# A nanobody interface with a Streptomyces STAS domain

The target is a STAS domain-containing protein from Streptomyces.

Target sequence: MLVRMYSQQRHCEGGTGVSASAQWGSVWVMELCGELDLAFIDRVERATADVLRLFPGPLVYDLRHLGFADSLLVNHLLATRRQRPVGLIGTNRYVDRMLEVTGTAAVLPTFASPEAAEAGLTRAR

Starting nanobody, numbered sequentially like the target: QLQLVESGGGLVQAGGSMRLSCAASRNIDDYLVGWHRQAPGKQRELVAKIYEDETRYADSVKGRFTISRDNTKNTVYLQMNSLKVEDTAVYYCAADDFVTMKLYWGQGTQVTVSS

Predicted complex (target, then binder):
Amino acid sequence: MLVRMYSQQRHCEGGTGVSASAQWGSVWVMELCGELDLAFIDRVERATADVLRLFPGPLVYDLRHLGFADSLLVNHLLATRRQRPVGLIGTNRYVDRMLEVTGTAAVLPTFASPEAAEAGLTRAR
Amino acid sequence: QLQLVESGGGLVQAGGSMRLSCAASRNIDDYLVGWHRQAPGKQRELVAKIYEDETRYADSVKGRFTISRDNTKNTVYLQMNSLKVEDTAVYYCAADDFVTMKLYWGQGTQVTVSS
């Protein structure tokens, strides 16, 4: 399930888009990797749709290995947020800038780890 | 509404150089700007992106292409050196407005590299 974390040297060798997708306790973590190309968002959307069908809990997007991001990704994250709680692991300057200028940072909280994300997204509401 | 106009394309021999320009109808200093290309029968692909001072390149063009911008002219450039026949494509400029979350495209400019 989390074996990918032990071998994250030279990350993104397995592909651009969603490099890992697995349940972590009461949340689902998807790791995003690489530089955005036009097919990237399609892969992220498809992976998200698969998780939404099989998993009812919050989704977490791990951005620690993501290069450039554009408005397509942030729009996807916000659209997913309308269906489930969504959290982010790590920071990405492009995502952070877009959330700042749109005033939406509070709806997409950032965490340091999958454990922190689980605690923050499933704690008393 | 943002308009983007590409220029600078044309015919060039392999090994040659060419510079493309993407002129914006207004300030795009805070936009994420990129060059994409589409060869006949292929999907459009990213070539290079620039945001503030940070740049990224597709592996196929690293070391040969350079993206840059001139803040005083609202223009982003793509300097293409050591051109190959496989660089033949229509090149498109794209600008992503982080405030409105809209992605704008230009009309494209043809680059043809002959052997």
């Amino acid at each position: 399930m989390l074996v990918r974390m032990y071998s994250q040297q030279r990350h993104c060798e397995g592909g651009t888009g969603v490099s890992a997708s697995a349940q972590w306790g009461s949340v689902w973590v998807m790791e995003l990797c690489g530089e955005l190309d036009l097919a990237f968002i399609d892969r992220v959307e498809r992976a998200t749709a698969d998780v939404l069908r099989l998993f009812p809990g919050p989704l977490v997007y791990d951005l620690r290995h993501l290069g450039f991001a554009d408005s397509l990704l942030v729009n996807h994250l916000l659209a997913t947020r309308r269906q489930r709680p969504v959290g982010l692991i790590g920071t990405n300057r492009y995502v952070d800038r877009m959330l700042e200028v749109t005033g939406t940072a509070a709806v997409l909280p950032t965490f340091a780890s999958p454990e922190a994300a689980e605690a923050g997204l499933t704690r008393a509401r | 509404q943002l308009q983007l106009v590409e220029s600078g394309g044309g015919l060039v021999q392999a090994g040659g150089s060419m510079r493309l320009s993407c002129a914006a109808s207004r300030n795009i200093d805070d936009y994420l700007v990129g060059w994409h290309r589409q060869a006949p029968g292929k999907q459009r692909e990213l070539v290079a992106k620039i945001y503030e001072d940070e740049t990224r390149y597709a592996d196929s063009v690293k070391g040969r292409f350079t993206i840059s911008r001139d803040n005083t002219k609202n223009t982003v450039y793509l300097q293409m050196n050591s051109l190959k026949v496989e660089d033949t494509a229509v090149y498109y400029c794209a600008a992503d407005d982080f405030v409105t979350m809209k992605l704008y495209w230009g009309q494209g400019t043809q680059v043809t590299v002959s052997s």

All structures here are computed, and every effect on binding is a prediction rather than a measurement.

## The CDR loops

Once Arg56→Ile and Asp97→Ser are in the binder, predicted affinity is higher. In CDR2, Ile56 gives up arginine's salt bridge to target Glu35 but lies against Glu35, Gly67 and Phe68. In CDR3, Ser97 grazes target Ser71 and Tyr94, where aspartate had no steady partner. Among other changes, binder Asp53 gains a salt bridge to target Arg93. Neither substitution can be credited alone, and both enter the working design.

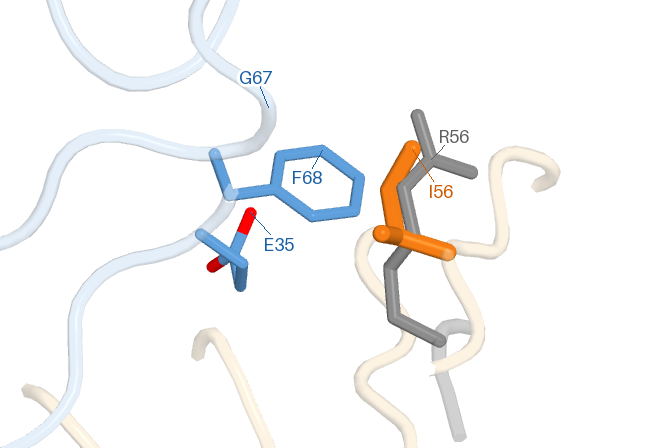
Arg56→Ile beside target Glu35, Gly67 and Phe68, with the old side chain gray, the new one orange and target residues blue. Here and below, any dashes link polar atoms that lie close in one sampled model; the discussion ignores those that don't recur across predictions.

The design with Leu32→Val, Tyr51→Trp and Asp96→Gly is modelled as a severely compromised binder and is set aside. In the working design, Leu32 of CDR1 and Tyr51 of CDR2 rest on target Phe68 and Tyr94, while Asp96 of CDR3 hydrogen-bonds to target Ser71 and Tyr94. The variant cannot be placed reliably, so its contacts are unknown.

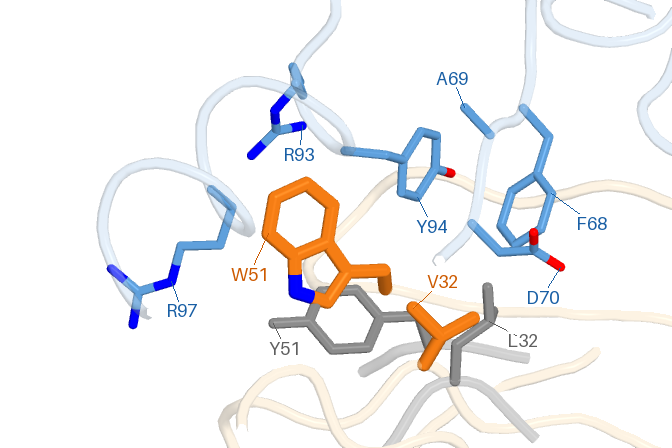
Tyr51→Trp and Leu32→Val near target Phe68, Asp70 and Tyr94.

Following Phe98→Met, the binder is expected to hold the target more tightly, and the substitution is kept. Both side chains lie against target Tyr94, Arg97 and Met98. Nearby, binder Met101 leaves target Ser71 and gains packing with Asn75 and Leu78. A flexible methionine may let CDR3 settle against the helices better than a rigid ring does.

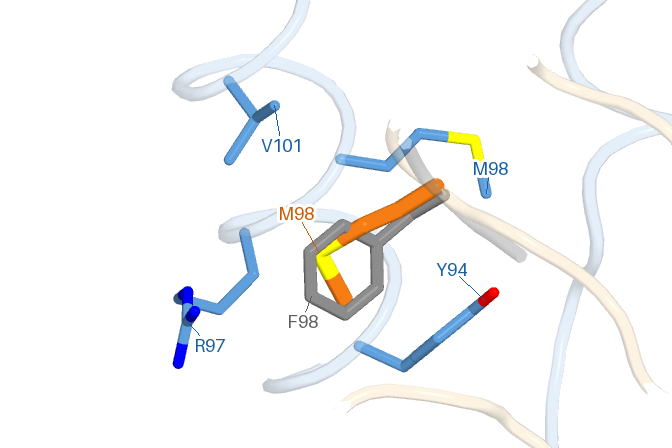
Binder Phe98→Met against target Tyr94, Arg97, Met98 and Val101.

With Thr55→Asp, Ile56→Arg and Tyr57→Arg in the sequence, computed affinity is higher, and all three join the working design. Arg56 restores the salt bridge to target Glu35 while lying along Gly67 and Phe68. Asp55, like threonine, only brushes target Phe68, and Arg57 just reaches Glu35. The restored charge pair is a plausible contributor, though its effect is not isolated.

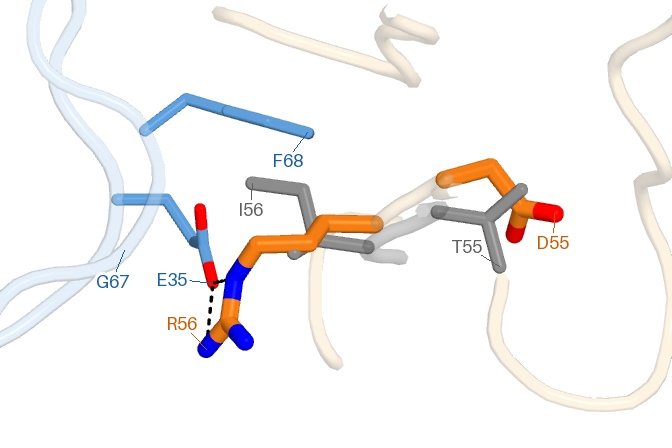
Ile56→Arg and Thr55→Asp beside target Glu35, Gly67 and Phe68.

## Around target Phe68 and Asp70

The design carrying Lys49→Asn, Glu52→Leu and Asp96→Glu is predicted to be a much poorer binder and is dropped. It has no dependable placement. The substitutions put at risk the Lys49 hydrogen bond to the backbone of target Leu36 and the Asp96 hydrogen bonds. Leucine also cannot reproduce the Glu52 salt bridges to target Arg93 and Arg97.

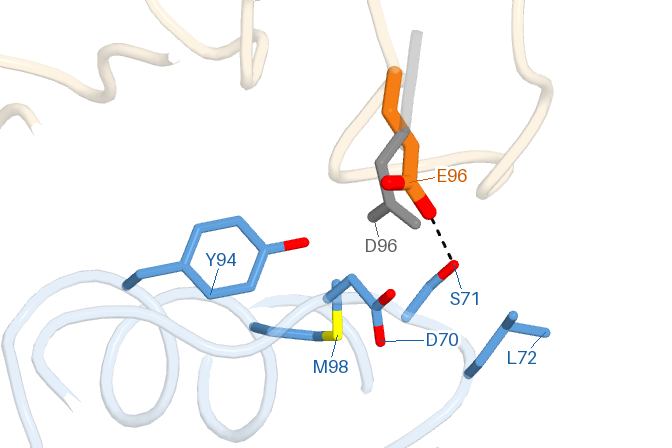
Asp96→Glu near target Asp70, Ser71 and Tyr94.

Following Glu54→Leu and Asp96→Arg, modelled binding is far weaker, and the working design stands. Leu54 still touches target Phe68 but loses the salt bridge to Arg93. Arginine might seem a better neighbour than aspartate for target Asp70, yet Arg96 finds no stable contact. The hydrogen bonds to target Ser71 and Tyr94 disappear, and the binder shifts.

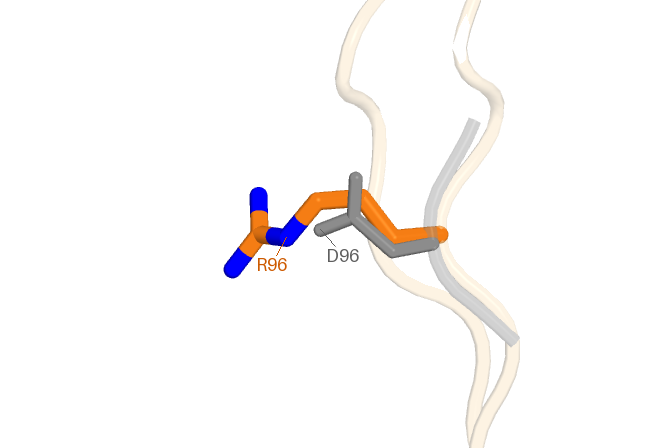
Asp96→Arg, with the old binder laid onto the new pose and no target residue near enough to draw.

Once Lys49→Leu and Arg57→Lys are present, predicted affinity is much lower, and neither is kept. Leu49 stays against target Phe68, but its side chain cannot hydrogen-bond to the Leu36 backbone. Lys57 loses a marginal contact with target Glu35, and binder Arg44 leaves target Leu38. The missing hydrogen bond may matter most, although the pair does not separate the causes.

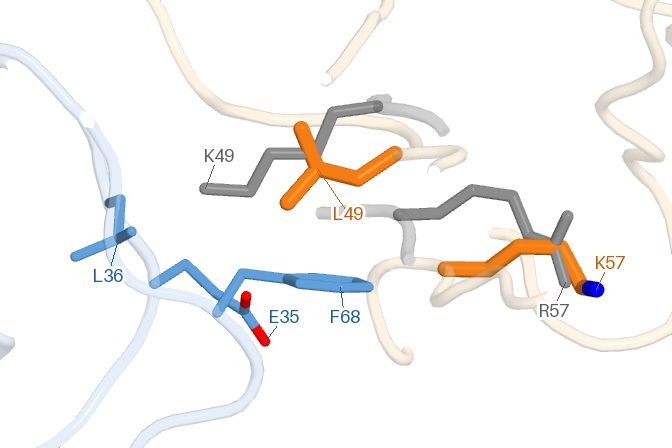
Lys49→Leu and Arg57→Lys with target Glu35, Leu36 and Phe68.

The combination of Leu32→Val, Arg56→Asn and Asp96→Met is computed to be a greatly weakened binder and is discarded. No trustworthy complex emerges. Valine has less reach toward target Phe68 and Tyr94, asparagine has no charge to pair with target Glu35, and methionine is a poor stand-in for a hydrogen-bonding carboxylate.

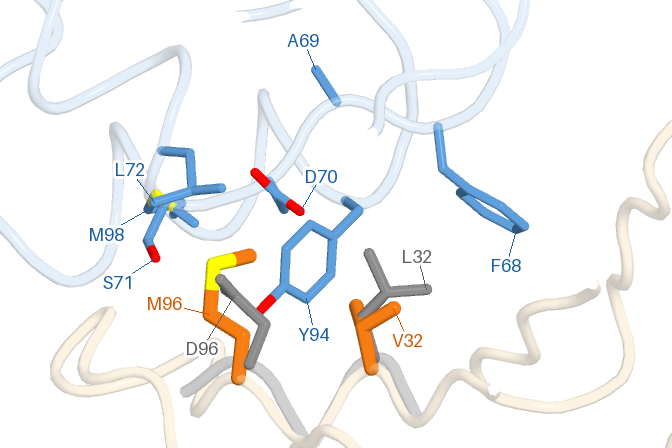
Asp96→Met and Leu32→Val, laid onto the earlier design's pose, near target Phe68, Asp70, Ser71 and Tyr94.

After Glu54→Gln, Asp96→Leu and Ser97→Pro, the nanobody is expected to bind far less tightly, so these are left out. Its position is uncertain. Glutamine removes a charge facing target Arg93, and leucine removes the polar group beside target Ser71. Proline may also distort CDR3 where serine only skimmed target Tyr94.

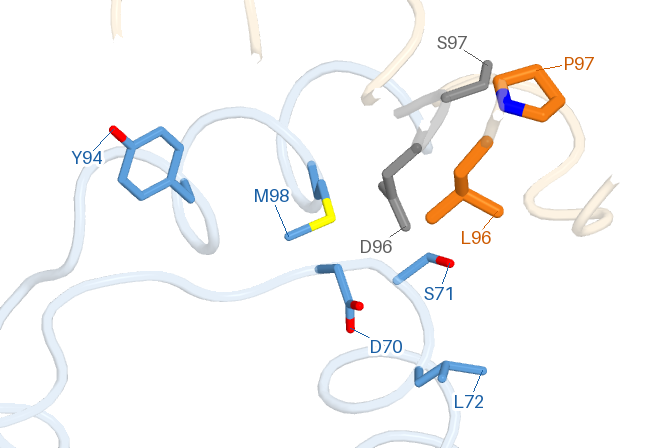
Asp96→Leu and Ser97→Pro near target Asp70, Ser71 and Tyr94.

## Around target Arg93 and Tyr94

With Tyr51→Asp alone, predicted affinity falls sharply, and tyrosine stays. Tyr51 lies against target Phe68 and Tyr94 and hydrogen-bonds to Arg97, whereas the aspartate design has no reliable pose. Although target arginines are close, a small acid apparently cannot replace the ring on this aromatic surface.

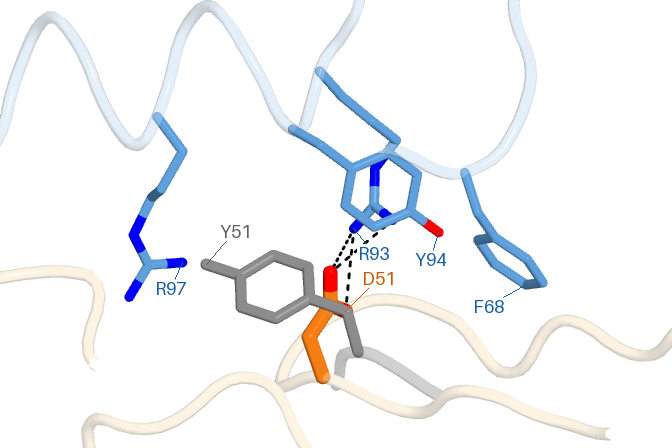
Tyr51→Asp among target Phe68, Arg93, Tyr94 and Arg97.

The design with Leu32→Lys, Tyr51→Phe and Met101→Gln is modelled as a far weaker binder and is not retained. Its placement is unresolved. Lysine brings charge to a position beside the target's aromatic rings, and phenylalanine lacks a hydroxyl for target Arg97. Glutamine puts an amide where methionine met target Val74, Leu78, Met98 and Thr102. Any of these could contribute.

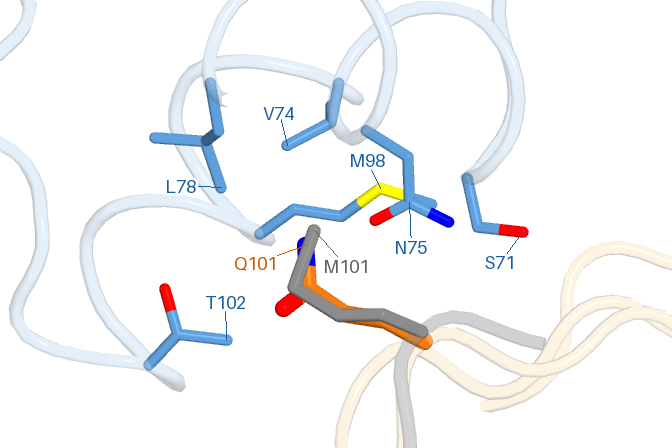
Met101→Gln beside target Val74, Asn75, Leu78, Met98 and Thr102.

Following Tyr51→Ile, the binder is predicted to hold the target much less tightly, and the working design is unchanged. No convincing pose is found. Isoleucine is nonpolar but has neither ring nor hydroxyl, which suggests that hydrophobicity alone does not satisfy target Phe68, Tyr94 and Arg97.

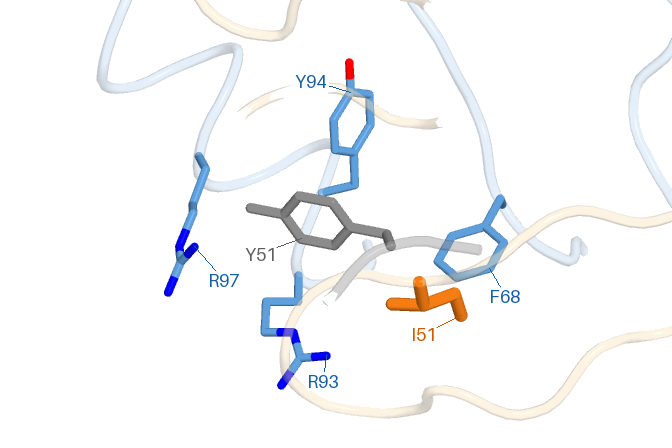
Tyr51→Ile, laid onto the earlier design's pose, with target Phe68, Arg93, Tyr94 and Arg97.

Once Asp53→Tyr and Glu54→Met are in place, computed affinity is far lower, and both are rejected. Each acid formed a salt bridge with target Arg93. Tyr53 has no lasting contact, while Met54 lies against target Phe68 and Arg93, and binder Leu103 loses target Leu72. Packing against this arginine seems a poor exchange for pairing with its charge.

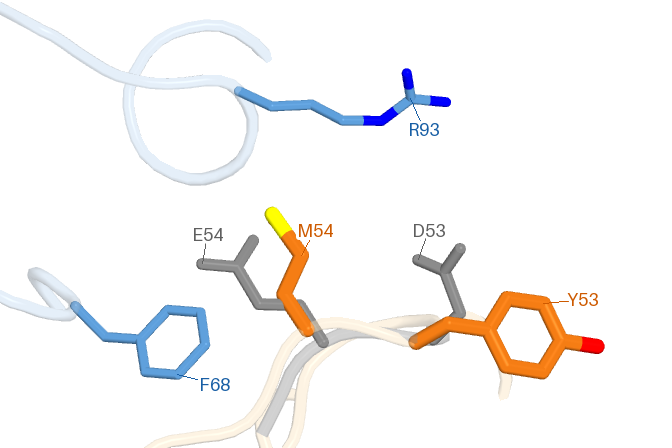
Glu54→Met and Asp53→Tyr beside target Phe68 and Arg93.

## CDR3 and the flanks of CDR2

The Lys102→Tyr design is predicted to be about equivalent to the working design, which keeps its lysine. Either side chain only brushes target Ser71, so this CDR3 position probably contributes little.

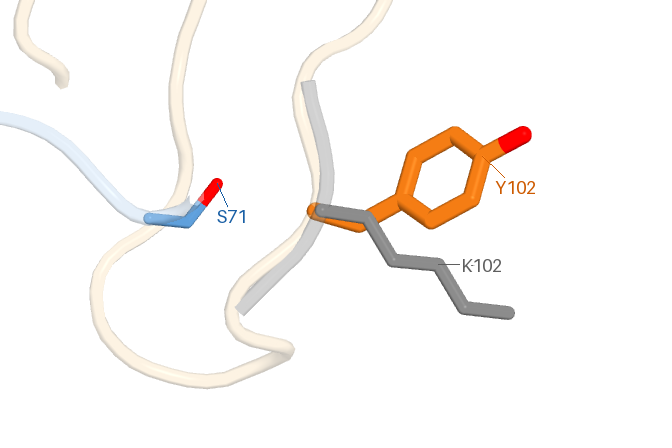
Lys102→Tyr next to target Ser71.

Following Arg57→His, Asp96→Ile and Met101→Val, expected binding is far weaker, and none is adopted. The model gives no firm placement. Arg57 had only a light contact with target Glu35. Likelier causes are the loss of the Asp96 carboxylate and valine's shorter reach toward target Val74 and Leu78.

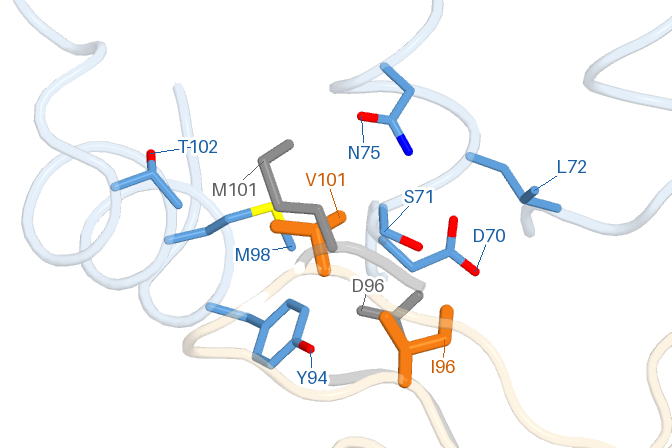
Asp96→Ile and Met101→Val, laid onto the earlier design's pose, near target Ser71, Asn75, Tyr94 and Met98.

With Glu52→Gly, Asp96→Leu and Met98→Phe in the sequence, predicted affinity is much lower, and the design is set aside. Its contacts cannot be read with confidence. It removes an acid paired with target Arg93 and Arg97, removes another bonded to Ser71 and Tyr94, and returns a ring to binder position 98.

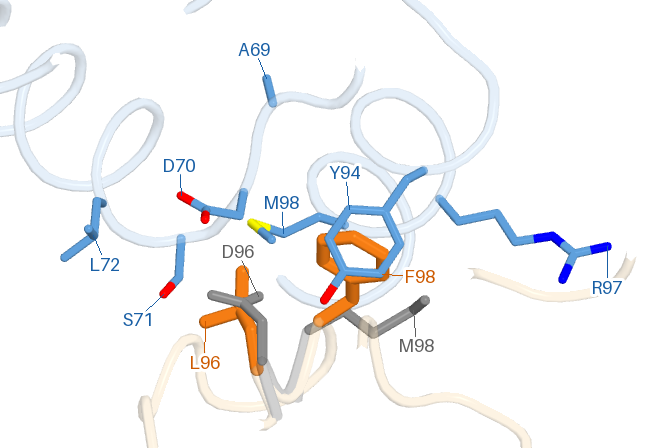
Binder Met98→Phe and Asp96→Leu, laid onto the earlier design's pose, near target Asp70, Ser71, Tyr94 and Arg97.

The design with Lys49→Trp and Glu52→Trp is modelled as a badly compromised binder and is dropped. It finds no well-defined pose. Bulky indoles replace the partners of the target's Leu36 backbone and of its Arg93 and Arg97, so both crowding and lost polar contacts are possible causes.

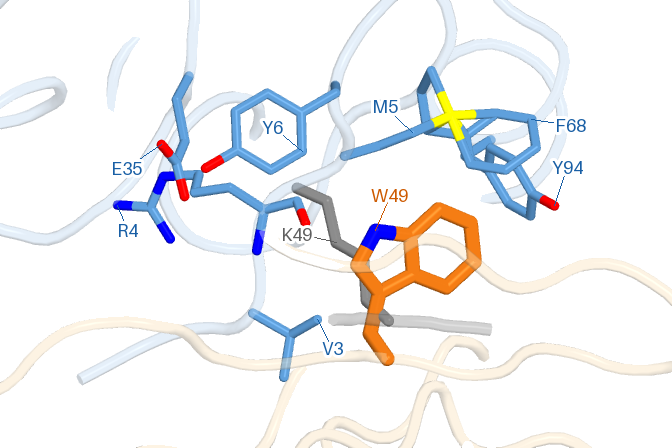
Lys49→Trp with target Glu35, Phe68, Tyr94 and Val3 through Tyr6.

Following Met98→Phe alone, the binder is expected to bind far less tightly, and methionine stays. Phenylalanine touches the same target residues, Tyr94, Arg97, Met98 and Val101, but lacks the backbone hydrogen bond to Tyr94 here. Binder Met101 also loses target Leu78, a contact it gained when methionine entered position 98. This suggests an effect on how CDR3 sits, though the contacts hardly explain so large a loss.

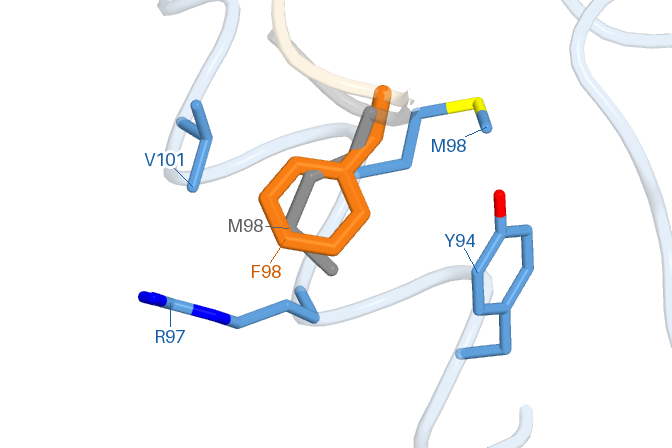
Binder Met98→Phe against target Tyr94, Arg97, Met98 and Val101.

## The whole interface

The best design of the series carries Thr55→Asp, Tyr57→Arg, Asp97→Ser and Phe98→Met, with Arg56 as at the start. It is predicted to bind far better than the starting nanobody, through a confidently modelled interface.

Final sequence: QLQLVESGGGLVQAGGSMRLSCAASRNIDDYLVGWHRQAPGKQRELVAKIYEDEDRRADSVKGRFTISRDNTKNTVYLQMNSLKVEDTAVYYCAADSMVTMKLYWGQGTQVTVSS

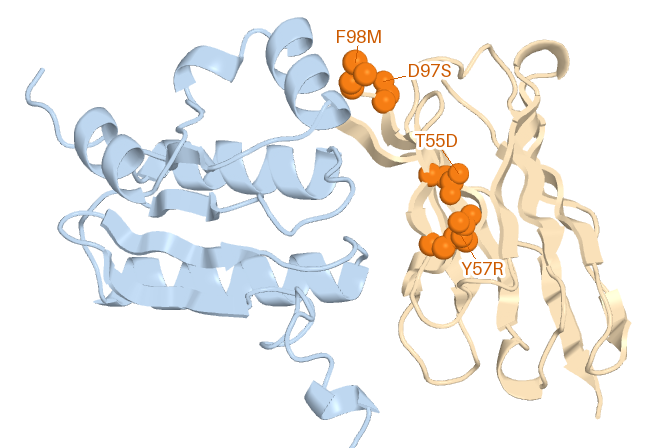
The final complex, with the target pale blue, the binder pale orange and side chains that differ from the start as orange spheres.

The predictions favor a binder that covers target Phe68 and Tyr94 with Leu32 and Tyr51, and meets the target helices with flexible methionines at positions 98 and 101. Single substitutions give the clearest support for Tyr51 and Met98.

Around this core, they favor binder acids at 52 to 54 facing target Arg93 and Arg97, Arg56 opposite target Glu35, and Lys49 reaching the backbone of target Leu36. They also favor keeping binder Asp96 for its hydrogen bonds to target Ser71 and Tyr94, despite the like charge of Asp70 nearby. These preferences rest on combined substitutions and are less certain individually.

The changes to avoid, by these predictions, are a small acid or branched aliphatic residue at binder position 51, phenylalanine at 98, and hydrophobic side chains in place of charged ones that already have partners on the target.